User: How does this antibody Fv sit on its target, an acyl carrier protein from Paenibacillaceae?

Target: MSADSLEQNIRFKLGKVLAVPAEDLSATEELIAWGLDSIKTVELIVELEECFDITFSDEELLFENFATVRLIVDRIRGKLVAPS

Starting design: VH: QVQLVQSGAEVKKPGASVKVSCKASGYTFTIRSLHWVRQAPGQGLEWMGTINLIIGIANYAQKFQGRVSMTRDTSTSTVYMELSSLRYEDTAVYYCARLPRLHSRLLSRSEDDNQDYWGQGTLVTVSS VL: QSVLTQPASVSGSPGQSITISCTGTSSDDGILDSISWYQQHPGKAPKLMIYEVSKRSSGVSSRFSGSKSGNTASLTISGLQAEDEADYYCFSRAQFRYAVFGGGTKLTVL

Here is the predicted structure of the unmutated complex.
Amino acid sequence: MSADSLEQNIRFKLGKVLAVPAEDLSATEELIAWGLDSIKTVELIVELEECFDITFSDEELLFENFATVRLIVDRIRGKLVAPS
Amino acid sequence: QVQLVQSGAEVKKPGASVKVSCKASGYTFTIRSLHWVRQAPGQGLEWMGTINLIIGIANYAQKFQGRVSMTRDTSTSTVYMELSSLRYEDTAVYYCARLPRLHSRLLSRSEDDNQDYWGQGTLVTVSS
Amino acid sequence: QSVLTQPASVSGSPGQSITISCTGTSSDDGILDSISWYQQHPGKAPKLMIYEVSKRSSGVSSRFSGSKSGNTASLTISGLQAEDEADYYCFSRAQFRYAVFGGGTKLTVL
């Protein structure tokens, strides 16, 4: 399930926010190395909430929760998919 | 402006399946999840599940796991709810609904985001 | 039975105030944080009255108010009118991927 439409949608949003090609982002590399800062993180969160019709709780609004593609994908998957 | 229009009433036998449609109009279909709620005669409201329309992933109430399937067709702005292995107690009115957007500290919500919209309901009767 | 418990019925006279309760189980924290209240007249789809515990939906009379305390959410209707006679449901979206209705309360205006 690693290359699904969810990850592709998230990578697209990240690429737009960071102004980099979505395919160049490593799943595990810190996004700060690609230009993610606090302002861009808020911008990303708003894009994700709007795109996926979800919300993040106060406890989830921590910079470290959005530090890598993998962390973002896993968190959104947990909001959209029932545990198996 | 926002409208949810459901398919017509159905009569089914026990053991059969039923598929109810819900066509959305008046907004961009994929930006909001849709919910299914049923109500048996003289009984309360029962939440069945929701479907996210961007990625087509659904979540179901535990009671319906294994018998319900929710899908969408973005080209026709239509959501489907299919209930299989029908029993007499599945006789109910089935509603689709768009519910208020959940609270967000960051995303500003329009007045429309705080509204609910319901289909007219679809009566499904299970009888032999 | 629902994890949200409501009384089966409540009655009041025109002009009175009444309160309908919605009690969560103690098994899952946060179920009442997103409580909504729906009104349903016979043969009609439900109509949202209150969302996020205490916020009135657009066009809903200020006679309707919502609150919570401890493990109980409450819908209060002041100045009861005949048209308030309906079924009332509490509803929780504790998580965005699942939700639950209370069992419903029939309000009779005598």

Advisor: All structures and binding outcomes here are computed predictions, with no experiment behind them. H: and L: mark the heavy and light chains, numbered sequentially; unprefixed residues are the target's.

H:Arg32 and H:Arg101 form salt bridges with Asp53, which H:Ser33 also hydrogen-bonds. CDR-H2 covers the hydrophobic Leu6, Phe52, Leu80 and Val81. CDR-H3 lies along Ile45, Glu49, Glu50, Thr55, Asp58 and Leu61, while CDR-L3 meets the stretch around Lys79.

User: What do H:Leu107Arg and L:Phe96Tyr do to it?

Advisor: Computed binding goes up, and this becomes the template, the best design so far and the basis for further mutations. H:Leu107 only rested against Glu50; arginine keeps that contact, adds Val46 and forms a salt bridge with Glu49. L:Tyr96 retains the phenylalanine's contact with Lys79, adds Ile54 and Thr55, and hydrogen-bonds to the Thr55 backbone. Both plausibly supply polar partners that the hydrophobic originals could not, though their shares are unknown.

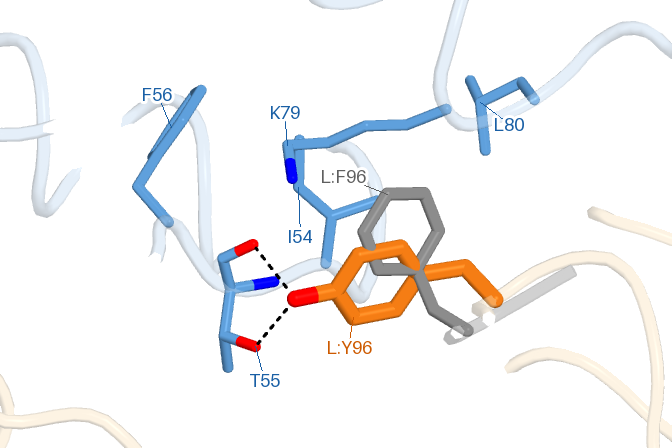
L:Phe96Tyr beside Ile54, Thr55 and Lys79, with the old side chain gray, the new one orange and target residues blue. These views use one predicted model apiece and draw its polar contacts as dashes; some don't hold up in repeat predictions, and the text doesn't count them.

User: What about H:Ser33Phe, H:Asn59Gln and L:Arg97Val?

Advisor: They are predicted to weaken binding sharply, so the template stays. In it, H:Ser33 hydrogen-bonds to Asp53, H:Asn59 to the Leu80 backbone and L:Arg97 to the Gly78 backbone. The variant cannot be placed reliably, but phenylalanine and valine side chains cannot donate such bonds, which may contribute.

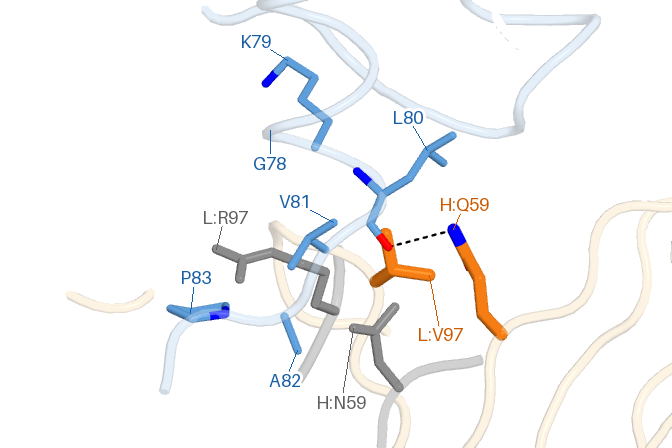
L:Arg97Val and H:Asn59Gln by the target stretch from Gly78 to Pro83.

User: And H:Arg101Lys with H:His103Ala?

Advisor: The pair comes out behind in the prediction and is dropped. H:Lys101 pairs with Glu50 instead of Asp53, whereas H:Ala103 keeps the histidine's backbone hydrogen bond to Thr55. Arginine's longer reach and forked tip may suit Asp53 better, though losing the histidine could also matter.

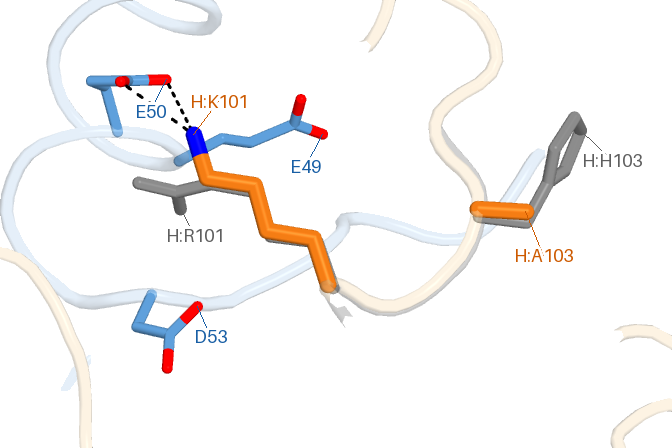
H:Arg101Lys and H:His103Ala, shown with Glu49, Glu50 and Asp53.

User: How do H:Ile31Leu, H:Arg32Glu and H:Asn59Leu fare?

Advisor: Computed binding goes down steeply, leaving the template in place. H:Ile31 only grazes the target, but H:Arg32 bridges to Asp53 and H:Asn59 bonds to the Leu80 backbone. No dependable pose emerges; plausibly, glutamate repels Asp53 and leucine forfeits the hydrogen bond.

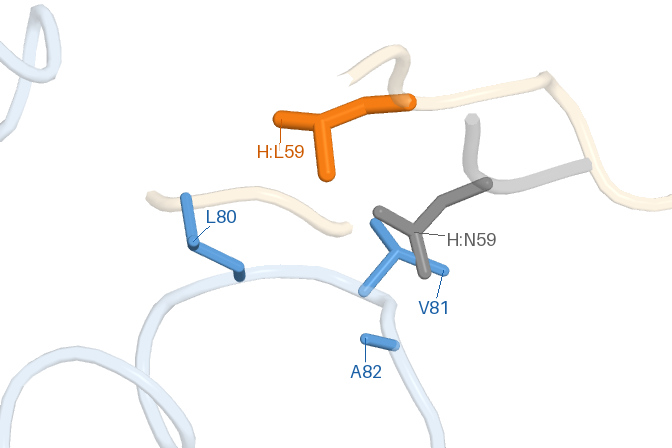
H:Asn59Leu near Leu80, Val81 and Ala82.

User: What happens with H:Ile54Pro, H:Arg101Ile and L:Arg97Gln?

Advisor: This round is computed to be strongly unfavorable and is discarded. H:Ile101 makes no lasting contact, and H:Arg32 also lets go of Asp53, so both salt bridges there vanish, a likely cost. H:Pro54 touches Cys51 instead of Phe52. L:Gln97 gives up the arginine's packing along Lys79 to Ala82 and bonds to the Asp53 and Lys79 backbones.

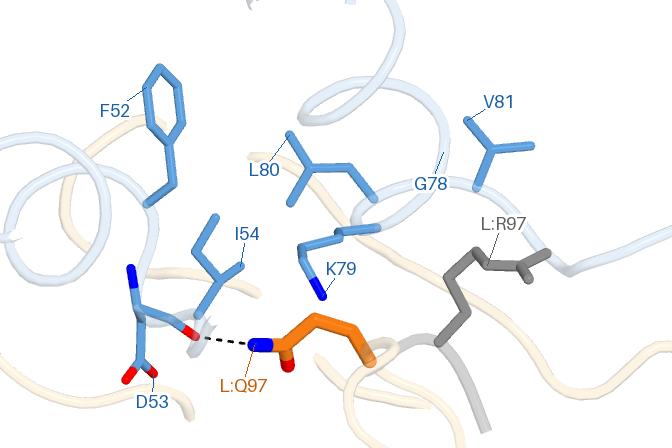
L:Arg97Gln with Asp53, Gly78, Lys79 and Leu80.

User: Next, H:Asn59Asp, H:Arg101Lys and H:Ser104Leu?

Advisor: They are predicted to diminish binding greatly, and none is kept. The original residues engage the Leu80 backbone, Asp53 and Glu49, respectively. With the variant's placement uncertain, only chemistry offers a guide: aspartate lacks asparagine's donor group, and leucine cannot hydrogen-bond to Glu49.

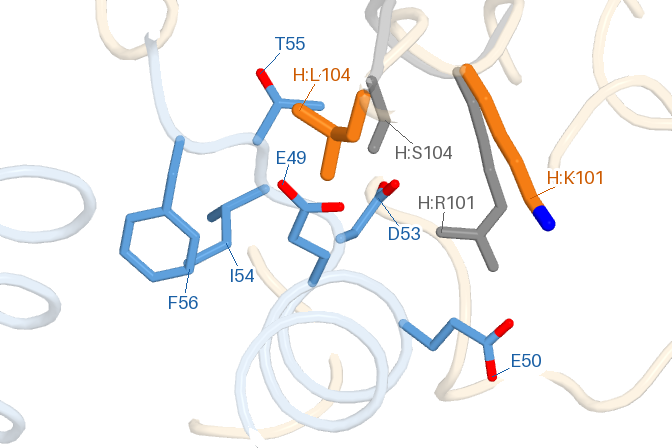
H:Ser104Leu and H:Arg101Lys near Glu49, Glu50 and Asp53, with the variant overlaid on the template's pose.

User: What of H:Ile31Lys, H:Asn59Met and H:Arg107Tyr?

Advisor: Computed binding goes down, so the template holds. H:Tyr107 still lies against Val46 and Glu50, but trades the Glu49 salt bridge for a hydrogen bond to Glu50. H:Met59 touches Ala82 without bonding to Leu80, and L:Arg97 loses much of its packing. H:Lys31 stays as peripheral as isoleucine, so the lost contacts seem the likelier cause.

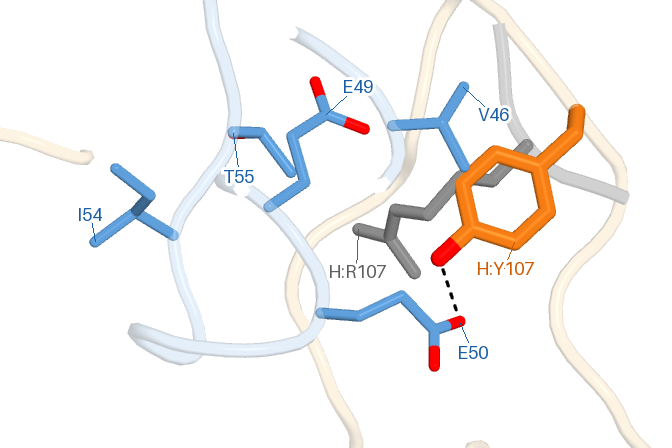
H:Arg107Tyr beside Val46, Glu49 and Glu50.

User: And H:Arg101Gln together with H:Arg107Ser?

Advisor: That variant comes out far behind in the prediction and is set aside. Salt bridges to Asp53 and Glu49 give way to hydrogen bonds with Glu49, made to its backbone in the case of H:Gln101. Packing on Val46 and Glu50 goes too, and H:Ile54 leaves Phe52. Neutral polar groups appear to be poor substitutes for positive charge on this acidic surface.

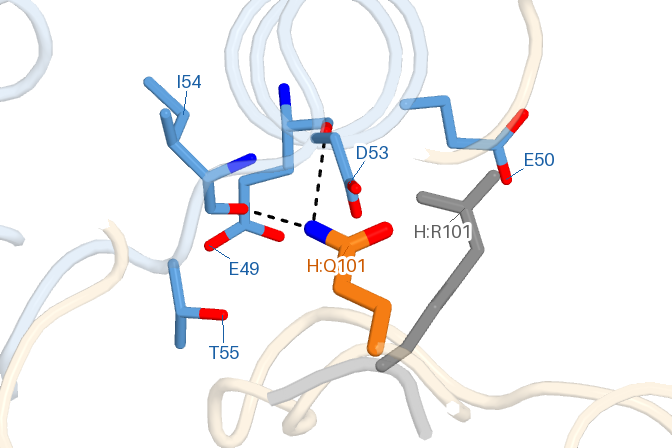
H:Arg101Gln with Glu49, Glu50 and Asp53.

User: How about H:Ser33Asn, H:Asn52Ile and H:Arg101Lys?

Advisor: A large drop in binding is predicted, and the template is unchanged. H:Asn33 and H:Lys101 merely brush Asp53, where serine and arginine bonded to it. H:Ile52 rests on Leu80 but loses the hydrogen bond to the Phe52 backbone. The polar network around Asp53 seems to depend on precise side-chain shapes.

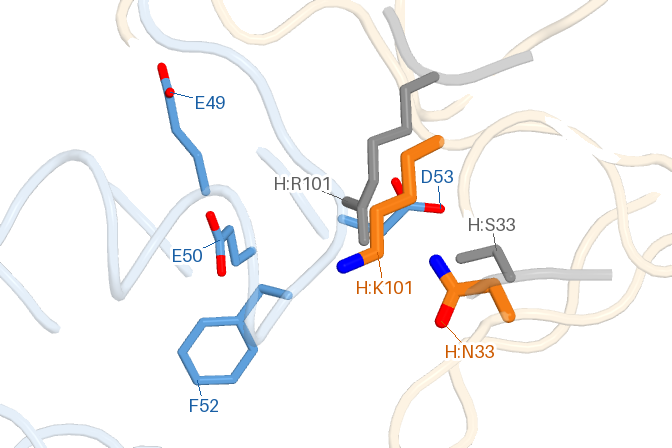
H:Arg101Lys and H:Ser33Asn near Glu50, Phe52 and Asp53.

User: What do H:Asp113Gly and L:Arg97Gln give?

Advisor: They are computed to be unfavorable and are not retained. L:Gln97 bonds to the Lys79 and Ala82 backbones instead of Gly78, and no longer packs against Val81 or Ala82. The shorter side chain may cover this stretch less well. H:113 has no stable target contact either way, though glycine could loosen CDR-H3.

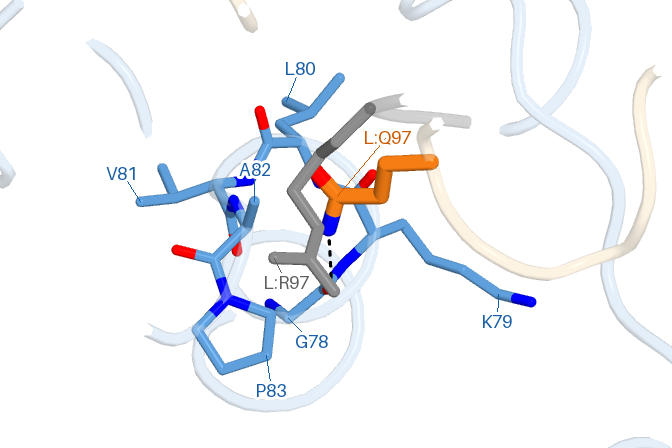
L:Arg97Gln along the target residues Gly78 to Pro83.

User: And H:Arg32Lys with H:Ile57Pro?

Advisor: Computed binding goes down heavily, so both are dropped. H:Arg32 bridges to Asp53 in the template, while H:Ile57 only skims Leu80 and Val81. The variant has no trustworthy pose to explain the loss; lysine might miss Asp53, or proline might distort CDR-H2.

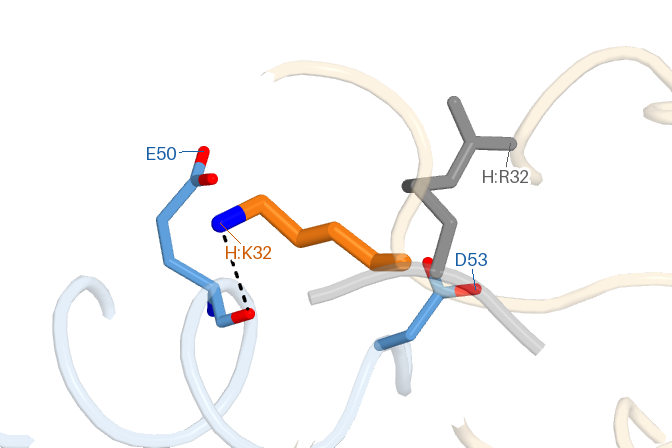
H:Arg32Lys near Glu50 and Asp53.

User: What about H:Ile54Val, H:Ile55Val and H:Gly56Asp?

Advisor: These are predicted to boost binding, and all three enter the template. H:Val54 keeps Phe52 and adds Cys51. H:Val55 holds Leu6 and Phe52 but releases Leu80, which H:Ile57 now packs against. Slightly smaller hydrophobic side chains may let the loop settle more snugly. Like the glycine before it, H:Asp56 has no persistent target contact, so its contribution is unclear.

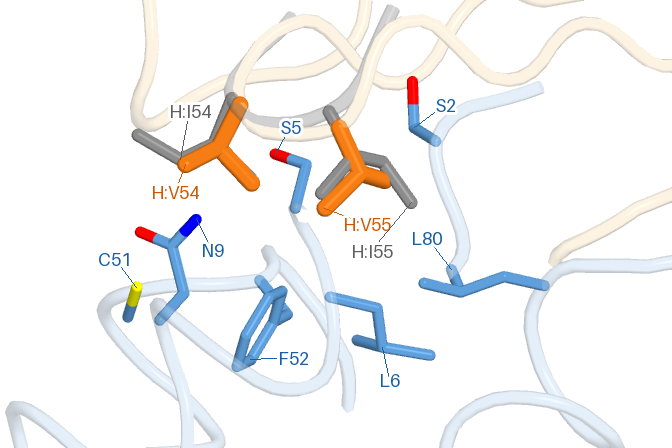
H:Ile55Val and H:Ile54Val with Leu6, Cys51, Phe52 and Leu80.

User: On that template, how do H:Val54Ile and H:Arg101Lys do?

Advisor: They come out far behind in the prediction, and neither is kept. H:Ile54 touches Cys51 and Phe52 just as valine does, while H:Lys101 again swaps Asp53 for Glu50. That swap is the clearer suspect, but the contacts do not explain the size of the loss.

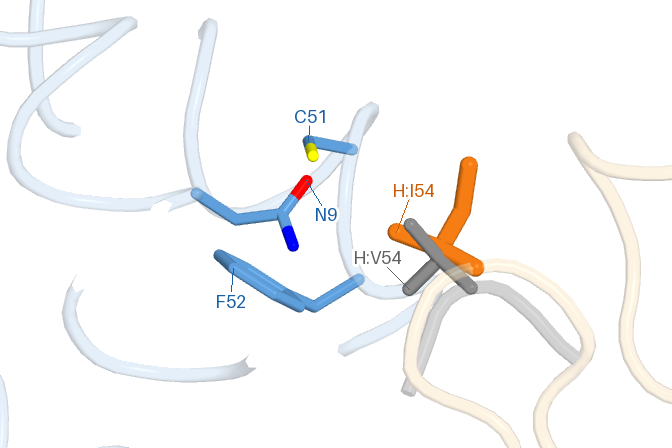
H:Val54Ile beside Asn9, Cys51 and Phe52.

User: And H:Arg101Lys with H:Leu106Phe?

Advisor: The combination is predicted to weaken binding, so the template stands. H:Phe106 keeps the leucine's contacts with Ile45 and Leu61 and adds Val42, while H:Lys101 again leaves Asp53 for Glu50. The ring seems to fit, but any benefit may be outweighed by the lysine.

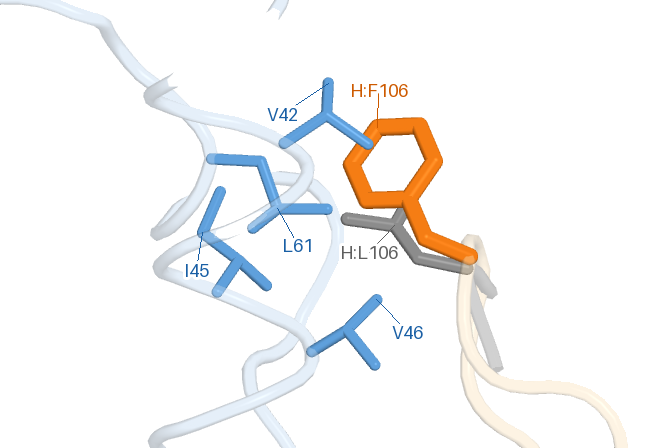
H:Leu106Phe among Val42, Ile45, Val46 and Leu61.

User: What follows from H:Leu102His, H:His103Thr and H:Leu106Pro?

Advisor: They are computed to be highly unfavorable and are discarded. The backbone hydrogen bond to Thr55 shifts from H:103 to H:102, and H:Pro106 loses the leucine's hold on Ile45 and Leu61. H:Ser104 releases Glu49, and H:Arg105 moves there from Asp58. This suggests that CDR-H3 slips out of register, perhaps because proline constrains its backbone.

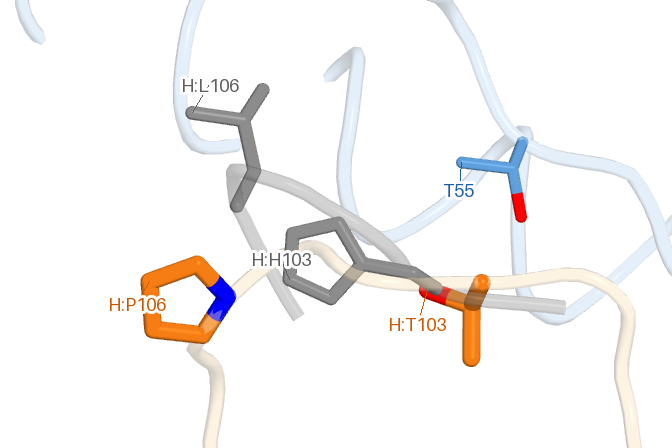
H:Leu106Pro and H:His103Thr with Thr55, the template overlaid on the variant's pose.

User: Which design is best overall?

Advisor: The template carrying H:Ile54Val, H:Ile55Val, H:Gly56Asp, H:Leu107Arg and L:Phe96Tyr. It comes out far ahead of the start in the prediction, with moderate confidence in its interface.

Final design: VH: QVQLVQSGAEVKKPGASVKVSCKASGYTFTIRSLHWVRQAPGQGLEWMGTINLVVDIANYAQKFQGRVSMTRDTSTSTVYMELSSLRYEDTAVYYCARLPRLHSRLRSRSEDDNQDYWGQGTLVTVSS VL: QSVLTQPASVSGSPGQSITISCTGTSSDDGILDSISWYQQHPGKAPKLMIYEVSKRSSGVSSRFSGSKSGNTASLTISGLQAEDEADYYCFSRAQYRYAVFGGGTKLTVL

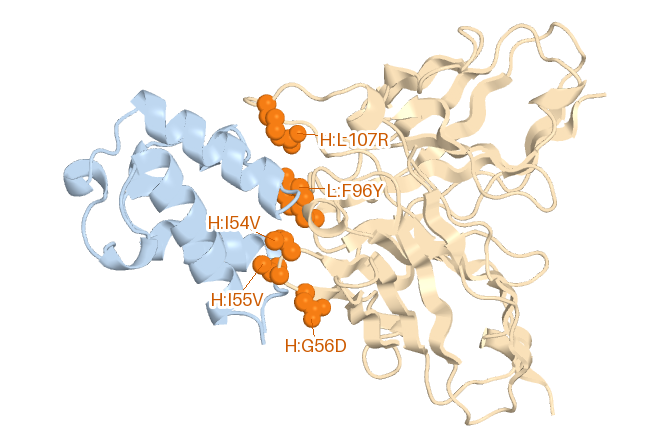
The final complex, with the target pale blue, the binder pale orange and side chains changed from the start as orange spheres.

User: What does this target want from a binder?

Advisor: The predictions favor arginines facing its acidic residues: H:Arg32 and H:Arg101 at Asp53, H:Arg107 at Glu49 and H:Arg105 at Asp58. Small polar side chains at H:Ser33, H:Asn52, H:Asn59 and H:Ser104 supply hydrogen bonds. Compact hydrophobic residues at H:54 and H:55 suit the Phe52 patch, and H:Leu106 covers Ile45 and Leu61. L:Tyr96 bonds to Thr55, while L:Arg97 stretches along Gly78 to Ala82.

The predictions argue against replacing H:Arg101, even with lysine, putting negative charge near Asp53, swapping hydrogen-bond donors for hydrophobic groups, or adding prolines to the contact loops. Every round combines mutations, so these individual preferences remain inferences.